# Fitting a minibinder to a MarR family regulator

The target is a MarR family winged helix-turn-helix transcriptional regulator from Actinomycetes, possibly just one domain of it.

Target sequence: MSDEAALDELERSLAAVAQHLAGRATAGDLAERCGFELPPASWALLEHLDDHGPLRVSDIAACHGVDVSSITPRLKRLEQAGLVTRARDRADARSFLISIAPEGARALESVHAARRETLRQALAGTDPAFVAGAATVLRRLSDHLAQESHVAPR

Starting binder, 65 residues: SRQKEFEKLMDEAFDEWDEKVGPGNPWASPIYMYTAFEYRIALKEGKSAEEFKKILREILNLDAD

Predicted complex (target, then binder):
């Protein structure tokens, strides 16, 4: 397969996967798995904190590309649900850092379990070396696209 | 403001999307982050509310049968 043909196939495959994930998610009612519902924006905030936290509210707003005034009510809902906590920043006592709480981390374990189940079913019988190779390629692509992002950490 | 208007459009689109595909799609987080990226581009390029709403509906496949 030529280098150009492989890139064409990769481009089409990425677009198709993105469309299917948005269109008709199969199986796995997440509310049933974890016993509560959250809006997509709140799941995104929670996962961001798990990956990169603790973070200041301004850092979260910058990464999500929204105003701080939009983040504050989402954080309040997550705090009230016991999914995040905040603490004074030891380096700056006038700042607060937002962290995922243990219950928030457990909720994300349910998300990841559901995602893994989908992958396990879709990739049944696929050579594990191909799966590992795909993960490497997607990691390189993800790292490259993050460098081109206009959103920078403070 | 335009920013507040776009954020409201995002909220409305995701409410419809969540209802269409059922509560708690496990891929909601990365899908949301993709639309947040498109929101920043739409603001920077000065797109109209109608243009941005169309982009959201295409990404979320809301006008498909």
């Amino acid at each position: 397969m030529s280098d150009e043909a492989a890139l064409d196939e990769l481009e089409r495959s990425l677009a198709a996967v993105a469309q299917h994930l948005a269109g008709r998610a199969t199986a796995g009612d997440l509310a049933e798995r974890c016993g509560f519902e959250l809006p997509p924006a709140s799941w995104a905030l929670l996962e961001h904190l798990d990956d990169h936290g603790p973070l200041r509210v301004s850092d979260i707003a910058a990464c999500h590309g929204v105003d701080v005034s939009s983040i504050t009510p989402r954080l309040k809902r997550l705090e009230q649900a016991g999914l995040v906590t905040r603490a004074r920043d030891r380096a700056d006592a006038r700042s607060f850092l937002i962290s995922i709480a243990p219950e928030g981390a457990r909720a994300l374990e349910s998300v990841h379990a559901a995602r893994r189940e989908t992958l396990r079913q879709a990739l049944a019988g696929t050579d594990p070396a191909f799966v590992a190779g795909a993960a490497t390629v997607l990691r390189r692509l993800s790292d490259h696209l993050a460098q081109e992002s206009h959103v920078a950490p403070r | 403001s335009r920013q507040k208007e776009f954020e409201k459009l995002m909220d409305e689109a995701f409410d419809e999307w969540d209802e269409k595909v059922g509560p708690g799609n496990p891929w909601a987080s990365p899908i949301y982050m993709y639309t947040a990226f498109e929101y920043r581009i739409a603001l920077k390029e000065g797109k109209s509310a109608e243009e941005f709403k169309k982009i959201l509906r295409e990404i979320l496949n809301l006008d498909a049968d």

The site on the target includes a stretch from Q19 to A31, a helix carrying P40, W43, A44 and E47, and a helix end and loop at H64, G65 and V66. Other helices contribute S70, R74 and R115. The binder faces this surface mainly with its first two helices and the loop between them.

All structures and outcomes here are computed predictions, and none comes from an experiment. Each step makes script-chosen substitutions in the incumbent, the best design so far, and is judged against it.

## The binder's helices and connecting loop

Step 1, E7R+R40L+D65N, comes out behind the starting design in the prediction. In the binder's first helix, E7 lies against target V66 and hydrogen-bonds to target S70, whereas arginine only grazes S70. The binder's K4 also loses its hydrogen bond to target S69. L40 still meets target G65, and binder position 65 has no steady partner either way. The charge reversal at position 7 is therefore a plausible, unproven cause.

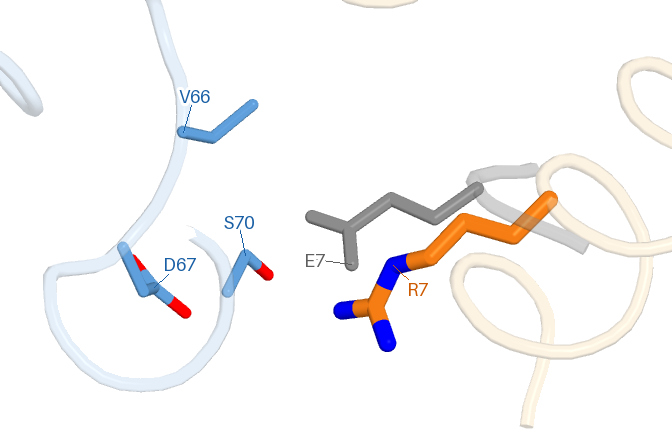
E7R beside target V66, D67 and S70, with the old side chain gray, the new one orange and target residues blue. The close-ups each come from a single predicted structure, whose polar contacts are dashed; the discussion ignores those that don't recur across predictions.

Step 2 makes W27Y+S29I+Y32W, and computed binding goes down sharply. In the incumbent, loop residue W27 rests on target L21 and R115. In the second helix, S29 hydrogen-bonds to target E47, while Y32 covers target P40, A41 and A44 and bonds to R74. The variant cannot be placed reliably, so its contacts are unknown. Resizing two rings while adding a branched side chain may disturb too much at once.

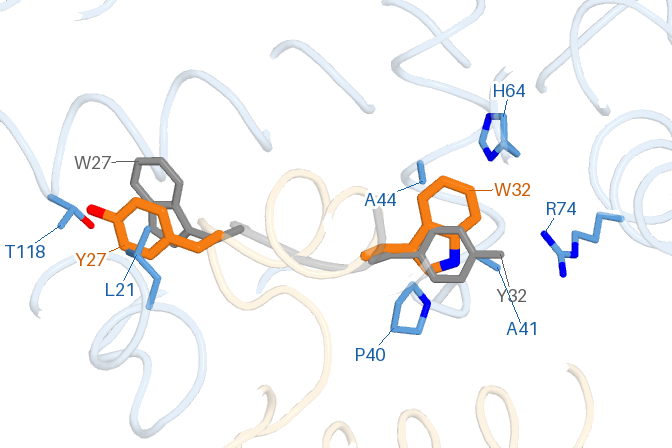
Y32W and W27Y laid onto the earlier pose, near target L21, P40, A44 and R74.

With A28L+L60H+D65N, step 3 is predicted to bind far more weakly. The binder's A28 sits on target P40, while L60, in the third helix, just brushes target A22. Leucine might crowd the first spot, or polar histidine might unsettle the binder's own packing. Without a dependable model of this complex, both remain guesses.

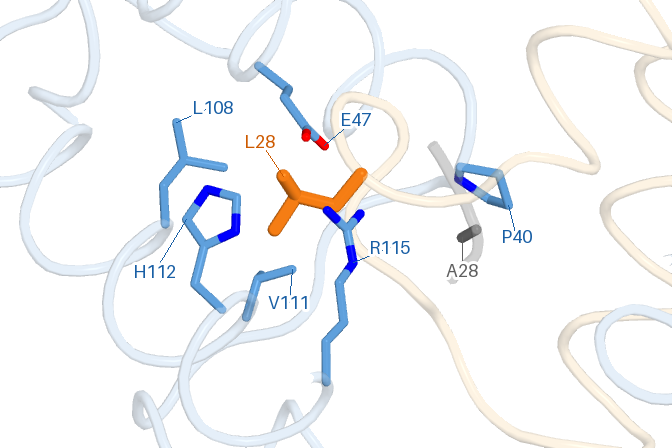
A28L laid onto the earlier pose, with target P40, E47, V111 and R115.

Step 4, R40N, leaves computed binding about level, and the incumbent stays. This second-helix position keeps its contact with target G65 and gains a hydrogen bond to that residue's backbone, while binder E7 slips off target V66. Arginine's length and charge appear dispensable here.

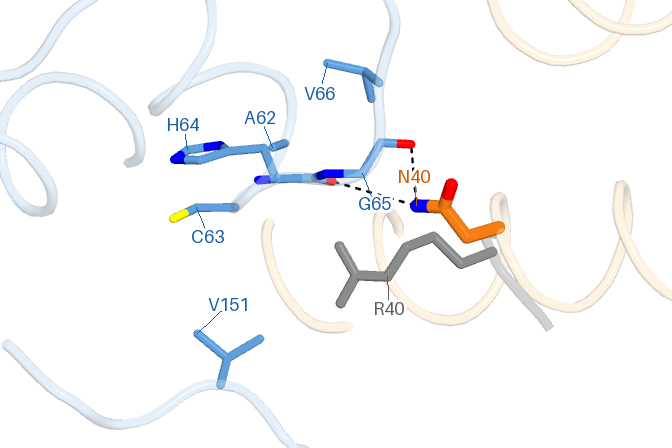
R40N beside target H64, G65 and V66.

V21A+R40L, step 5, falls behind in the prediction. The incumbent's V21, in the first helix, leans on target R24, and its R40 on target G65. Alanine offers less surface, and leucine cannot form side-chain hydrogen bonds. Either could matter, but the variant's position on the target is uncertain.

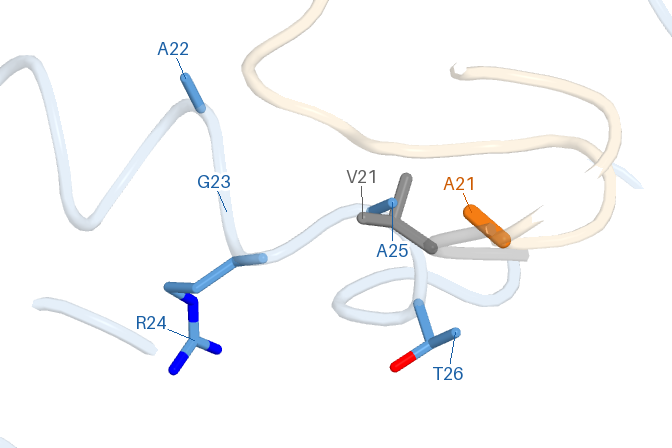
V21A with target A22 through T26.

Step 6 tests L60W alone and is predicted to bind more weakly. The original leucine hardly reaches target A22, and the tryptophan variant has no trustworthy placement, so contacts do not explain the result. Perhaps the large ring fits poorly among the binder's own helices.

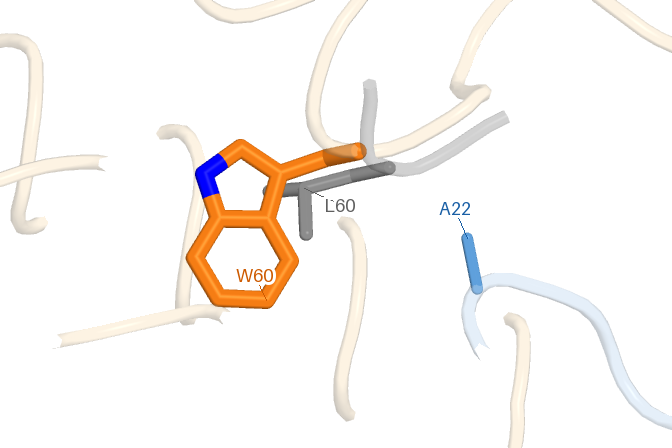
L60W near target A22.

In step 7, G24I+P26I+W27R sends computed binding far down. All three belong to the connecting loop, where G24 pairs backbone to backbone with target L30, P26 touches target A114 and bonds through its backbone to R115, and W27 covers target L21 and R115. No convincing bound arrangement emerges. Glycine's flexibility and proline's rigidity may both shape this loop, and a new arginine near target R115 could add repulsion.

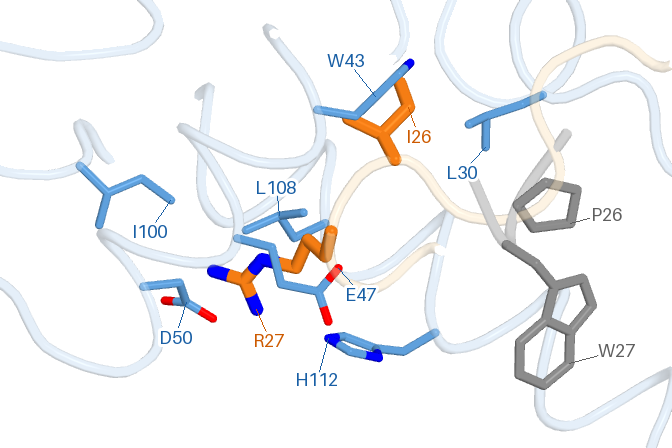
P26I and W27R laid onto the earlier pose, with target L30, W43, E47 and H112.

Step 8, P23I, makes little difference to the prediction and is not kept. Isoleucine rests against target E37 just as proline does. Elsewhere, binder S29 gains contact with target W43, while binder K4 and E7 let go of target S69 and V66, respectively. This loop position does not seem to need proline's ring.

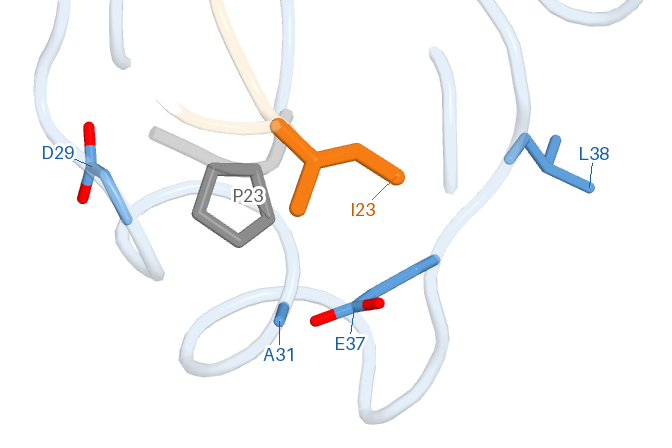
P23I with target D29, A31, E37 and L38.

Step 9 pairs A28Y+Y39R and comes out far behind in the prediction. In the incumbent's second helix, A28 meets target P40 and Y39 lies over target G65 and V66. Tyrosine may be too bulky for the first spot, and arginine a poor replacement for a ring at the second, though the modelled complex is too uncertain to tell.

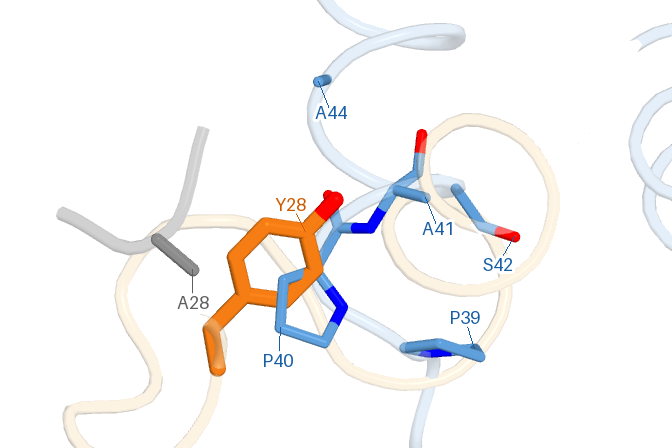
A28Y laid onto the earlier pose, beside target P39, P40, A41 and A44.

## Around the target's H64 and V66

Step 10, A36L, is predicted to bind more tightly and replaces the starting design as the incumbent. Alanine in the second helix scarcely reaches target H64, but leucine settles against it. The binder's R40 also gains contact with H64 and a hydrogen bond to its backbone, while binder S29 shifts its packing from target E47 to W43. This substitution stands alone, so it earns the credit, probably because the longer nonpolar side chain fills a gap beside the histidine ring.

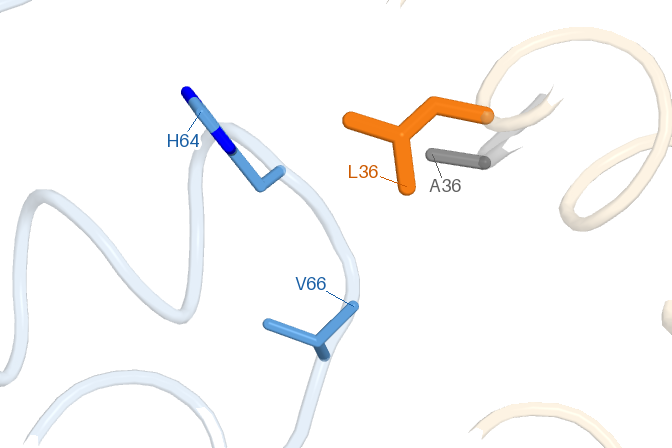
A36L beside target H64 and V66.

Step 11 adds D18Y+R40N+N61Q, and computed binding goes up, so all three carry forward. In the first helix, Y18 keeps aspartate's contact with target P40, extends to P39 and hydrogen-bonds to the L38 backbone. In the binder's tail, the longer Q61 turns a glancing touch on target Q19 into packing and a bond to its backbone. N40 retains a bond to the target's H64 backbone but gives up arginine's other contacts. Since R40N was neutral earlier, the other two are the likelier contributors, and aromatic rings generally pair well with proline.

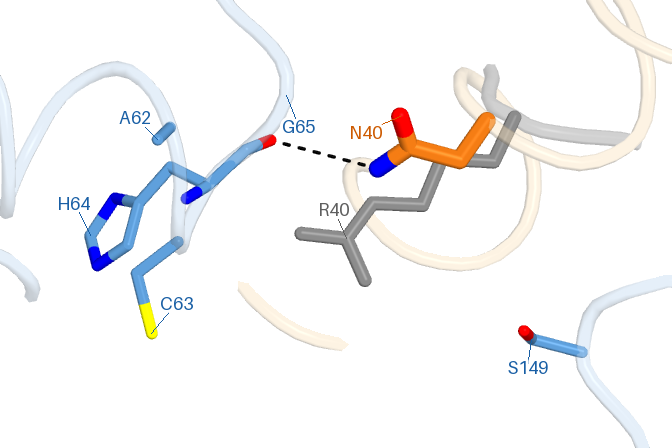
R40N with target C63, H64, G65 and S149.

E7S, step 12, comes out behind in the prediction. The incumbent's glutamate lies along target V66 and hydrogen-bonds to S70 and the D67 backbone. Serine holds none of these contacts. It is polar too, but apparently too short to span the distance.

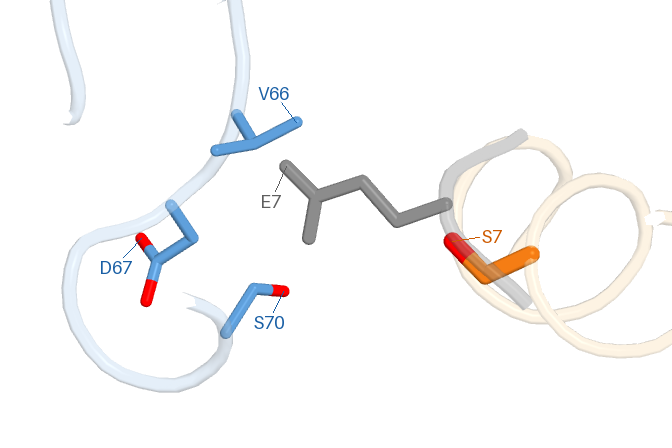
E7S near target V66, D67 and S70.

Step 13, L36S+E45L, is predicted to bind much more weakly. Serine only skims target H64, binder N40 loses its bond to that residue, and binder Y18 and Y39 come away from target P39 and V66, respectively. Binder position 45 has no lasting target contact before or after. Together with step 10, this points to the loss of leucine's bulk, although E45L could act indirectly.

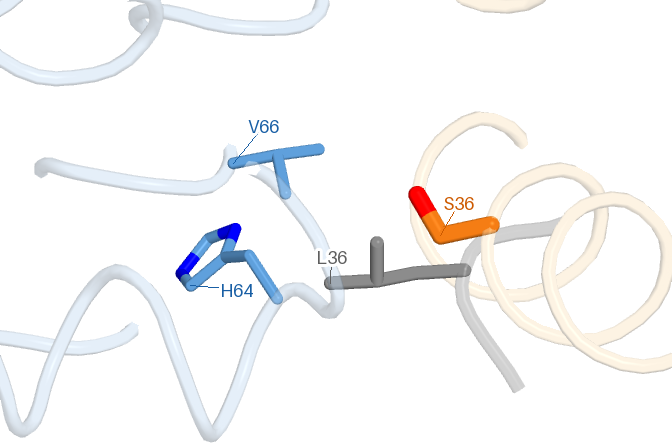
L36S beside target H64 and V66.

## The target's P40 helix and its surroundings

With V21T+S29G, step 14 comes out ahead in the prediction and becomes the incumbent. Threonine, similar to valine in shape, stays on target R24 but leaves G23. Glycine gives up serine's hydrogen bond to target E47 and only brushes P40, W43 and A44. The binder also loses N25's bond to target T26 and Q61's packing on target Q19. These losses do not explain the gain. Removing a side chain may let the second helix sit more comfortably, but neither substitution is tested alone.

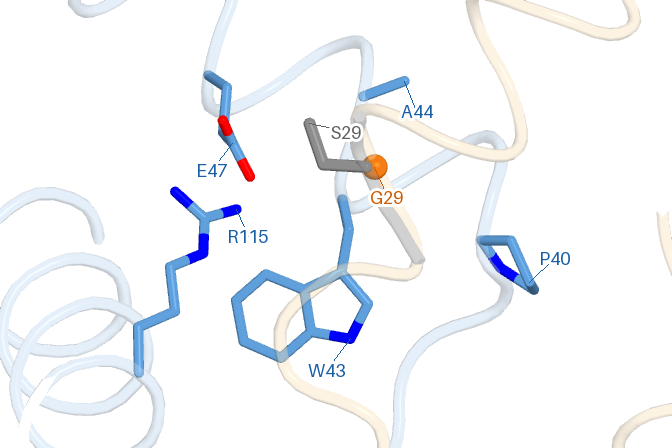
S29G with target P40, W43, A44 and E47.

Computed binding goes down in step 15, A28L+Y32F+M33T. L28 reaches target W43 as well as P40, so a larger residue can be accommodated in this variant. F32 keeps the ring contacts but, lacking a hydroxyl, merely rests against target R74 instead of hydrogen-bonding to it. T33 loses methionine's contact with target H64 and hardly reaches A44. The losses at positions 32 and 33 plausibly outweigh the added packing.

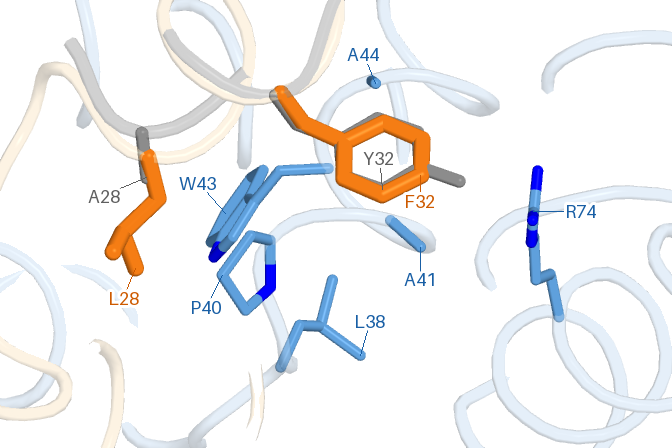
Y32F and A28L with target P40, W43, A44 and R74.

Step 16, M33A+N40Y+Q61N, lands far behind in the prediction. Alanine abandons target A44 and H64. Tyrosine loses asparagine's hold on the target's H64 backbone and G65, managing only a faint touch on P153. The shorter N61 no longer bonds to the backbone of target Q19. Each substitution removes an interaction, so the blame cannot be assigned to one.

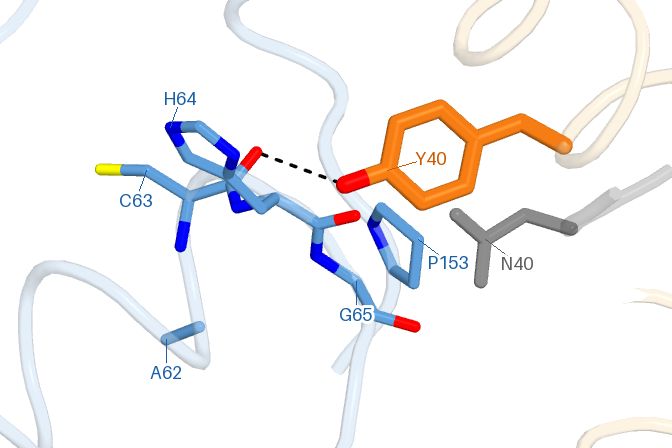
N40Y with target H64, G65 and P153.

Step 17 makes F14A+K20R+Q61R and is predicted to bind more weakly. Without its ring, binder position 14 nearly loses target P40, and binder W17 leaves that proline too. R20 lacks the backbone hydrogen bond that K20 makes to target R24, and R61 only grazes target Q19. Gains elsewhere, including a salt bridge from binder D11 to target R74, apparently do not compensate.

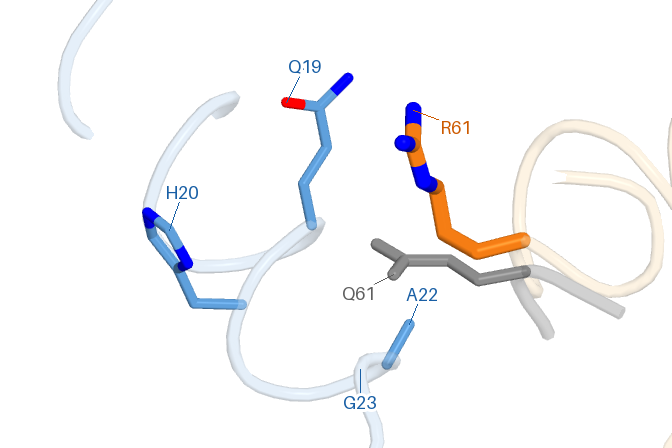
Q61R near target Q19, H20, A22 and G23.

For F14L+M33L, step 18, computed binding drops steeply. L14 has no steady hold on target P40, and L33 keeps target A44 but misses H64. Both substitutions preserve nonpolar character, which suggests that shape matters: leucine has neither phenylalanine's broad face nor methionine's unbranched reach. Their separate effects are unknown.

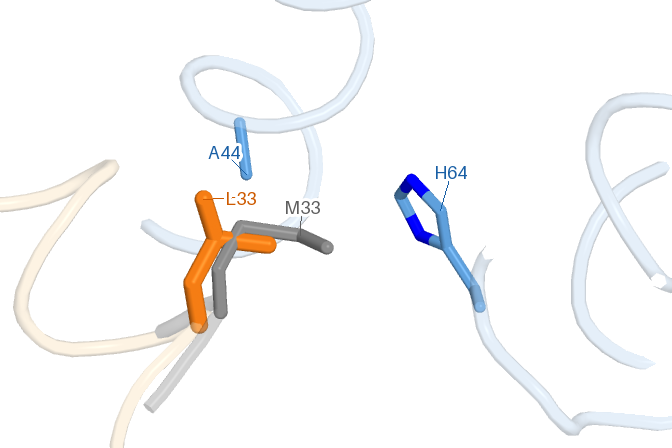
M33L with target A44 and H64.

Step 19, G24D+I31V, comes out behind in the prediction. Valine keeps isoleucine's contacts with target L21 and A22. Aspartate trades glycine's backbone pairing with target G28 and L30 for packing on G28 and D29 and bonds to the L30 and A31 backbones. Nearby, binder K20 and T21 lose their interactions with target R24. The loop may rearrange to admit the side chain, at a cost to its neighbors.

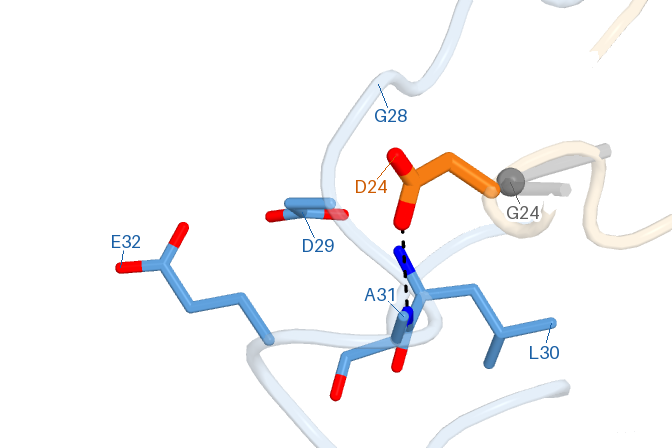
G24D with target G28 through E32.

## What this target wants from a binder

The best design overall is the incumbent from step 14, carrying D18Y+V21T+S29G+A36L+R40N+N61Q. It is predicted to bind far more tightly than the start, and its interface is modelled with confidence.

Final sequence: SRQKEFEKLMDEAFDEWYEKTGPGNPWAGPIYMYTLFEYNIALKEGKSAEEFKKILREILQLDAD

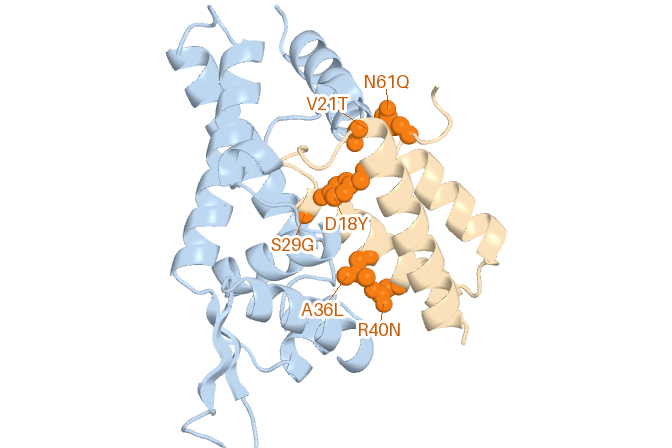
The whole final complex, with the target pale blue, the binder pale orange and side chains that differ from the start as orange spheres.

The predictions favor nonpolar cover over target P40, A44 and H64. The binder's aromatic F14, W17, Y18 and Y32 gather around P40 alongside the small A28, while its M33 spans A44 and H64. The clearest evidence, from single substitutions, supports leucine at binder position 36, against target H64, and glutamate at position 7, long enough to reach target S70.

Around that center, the favored design uses the amides of N40 and Q61 to hydrogen-bond to the target's backbone, and Y39 to cover target V66. It retains G24, P26 and W27 in its loop and has threonine at 21 and glycine at 29. Support for these choices comes from combined substitutions, so each is less certain.

The predictions argue against shortening binder positions 7 or 36 and against tryptophan at 60. More tentatively, they disfavor replacing F14, Y32 or M33, enlarging A28, or rebuilding the loop at 24, 26 and 27. Reach and shape appear to matter as much as chemical class, and an extra hydrogen bond does not by itself raise computed binding.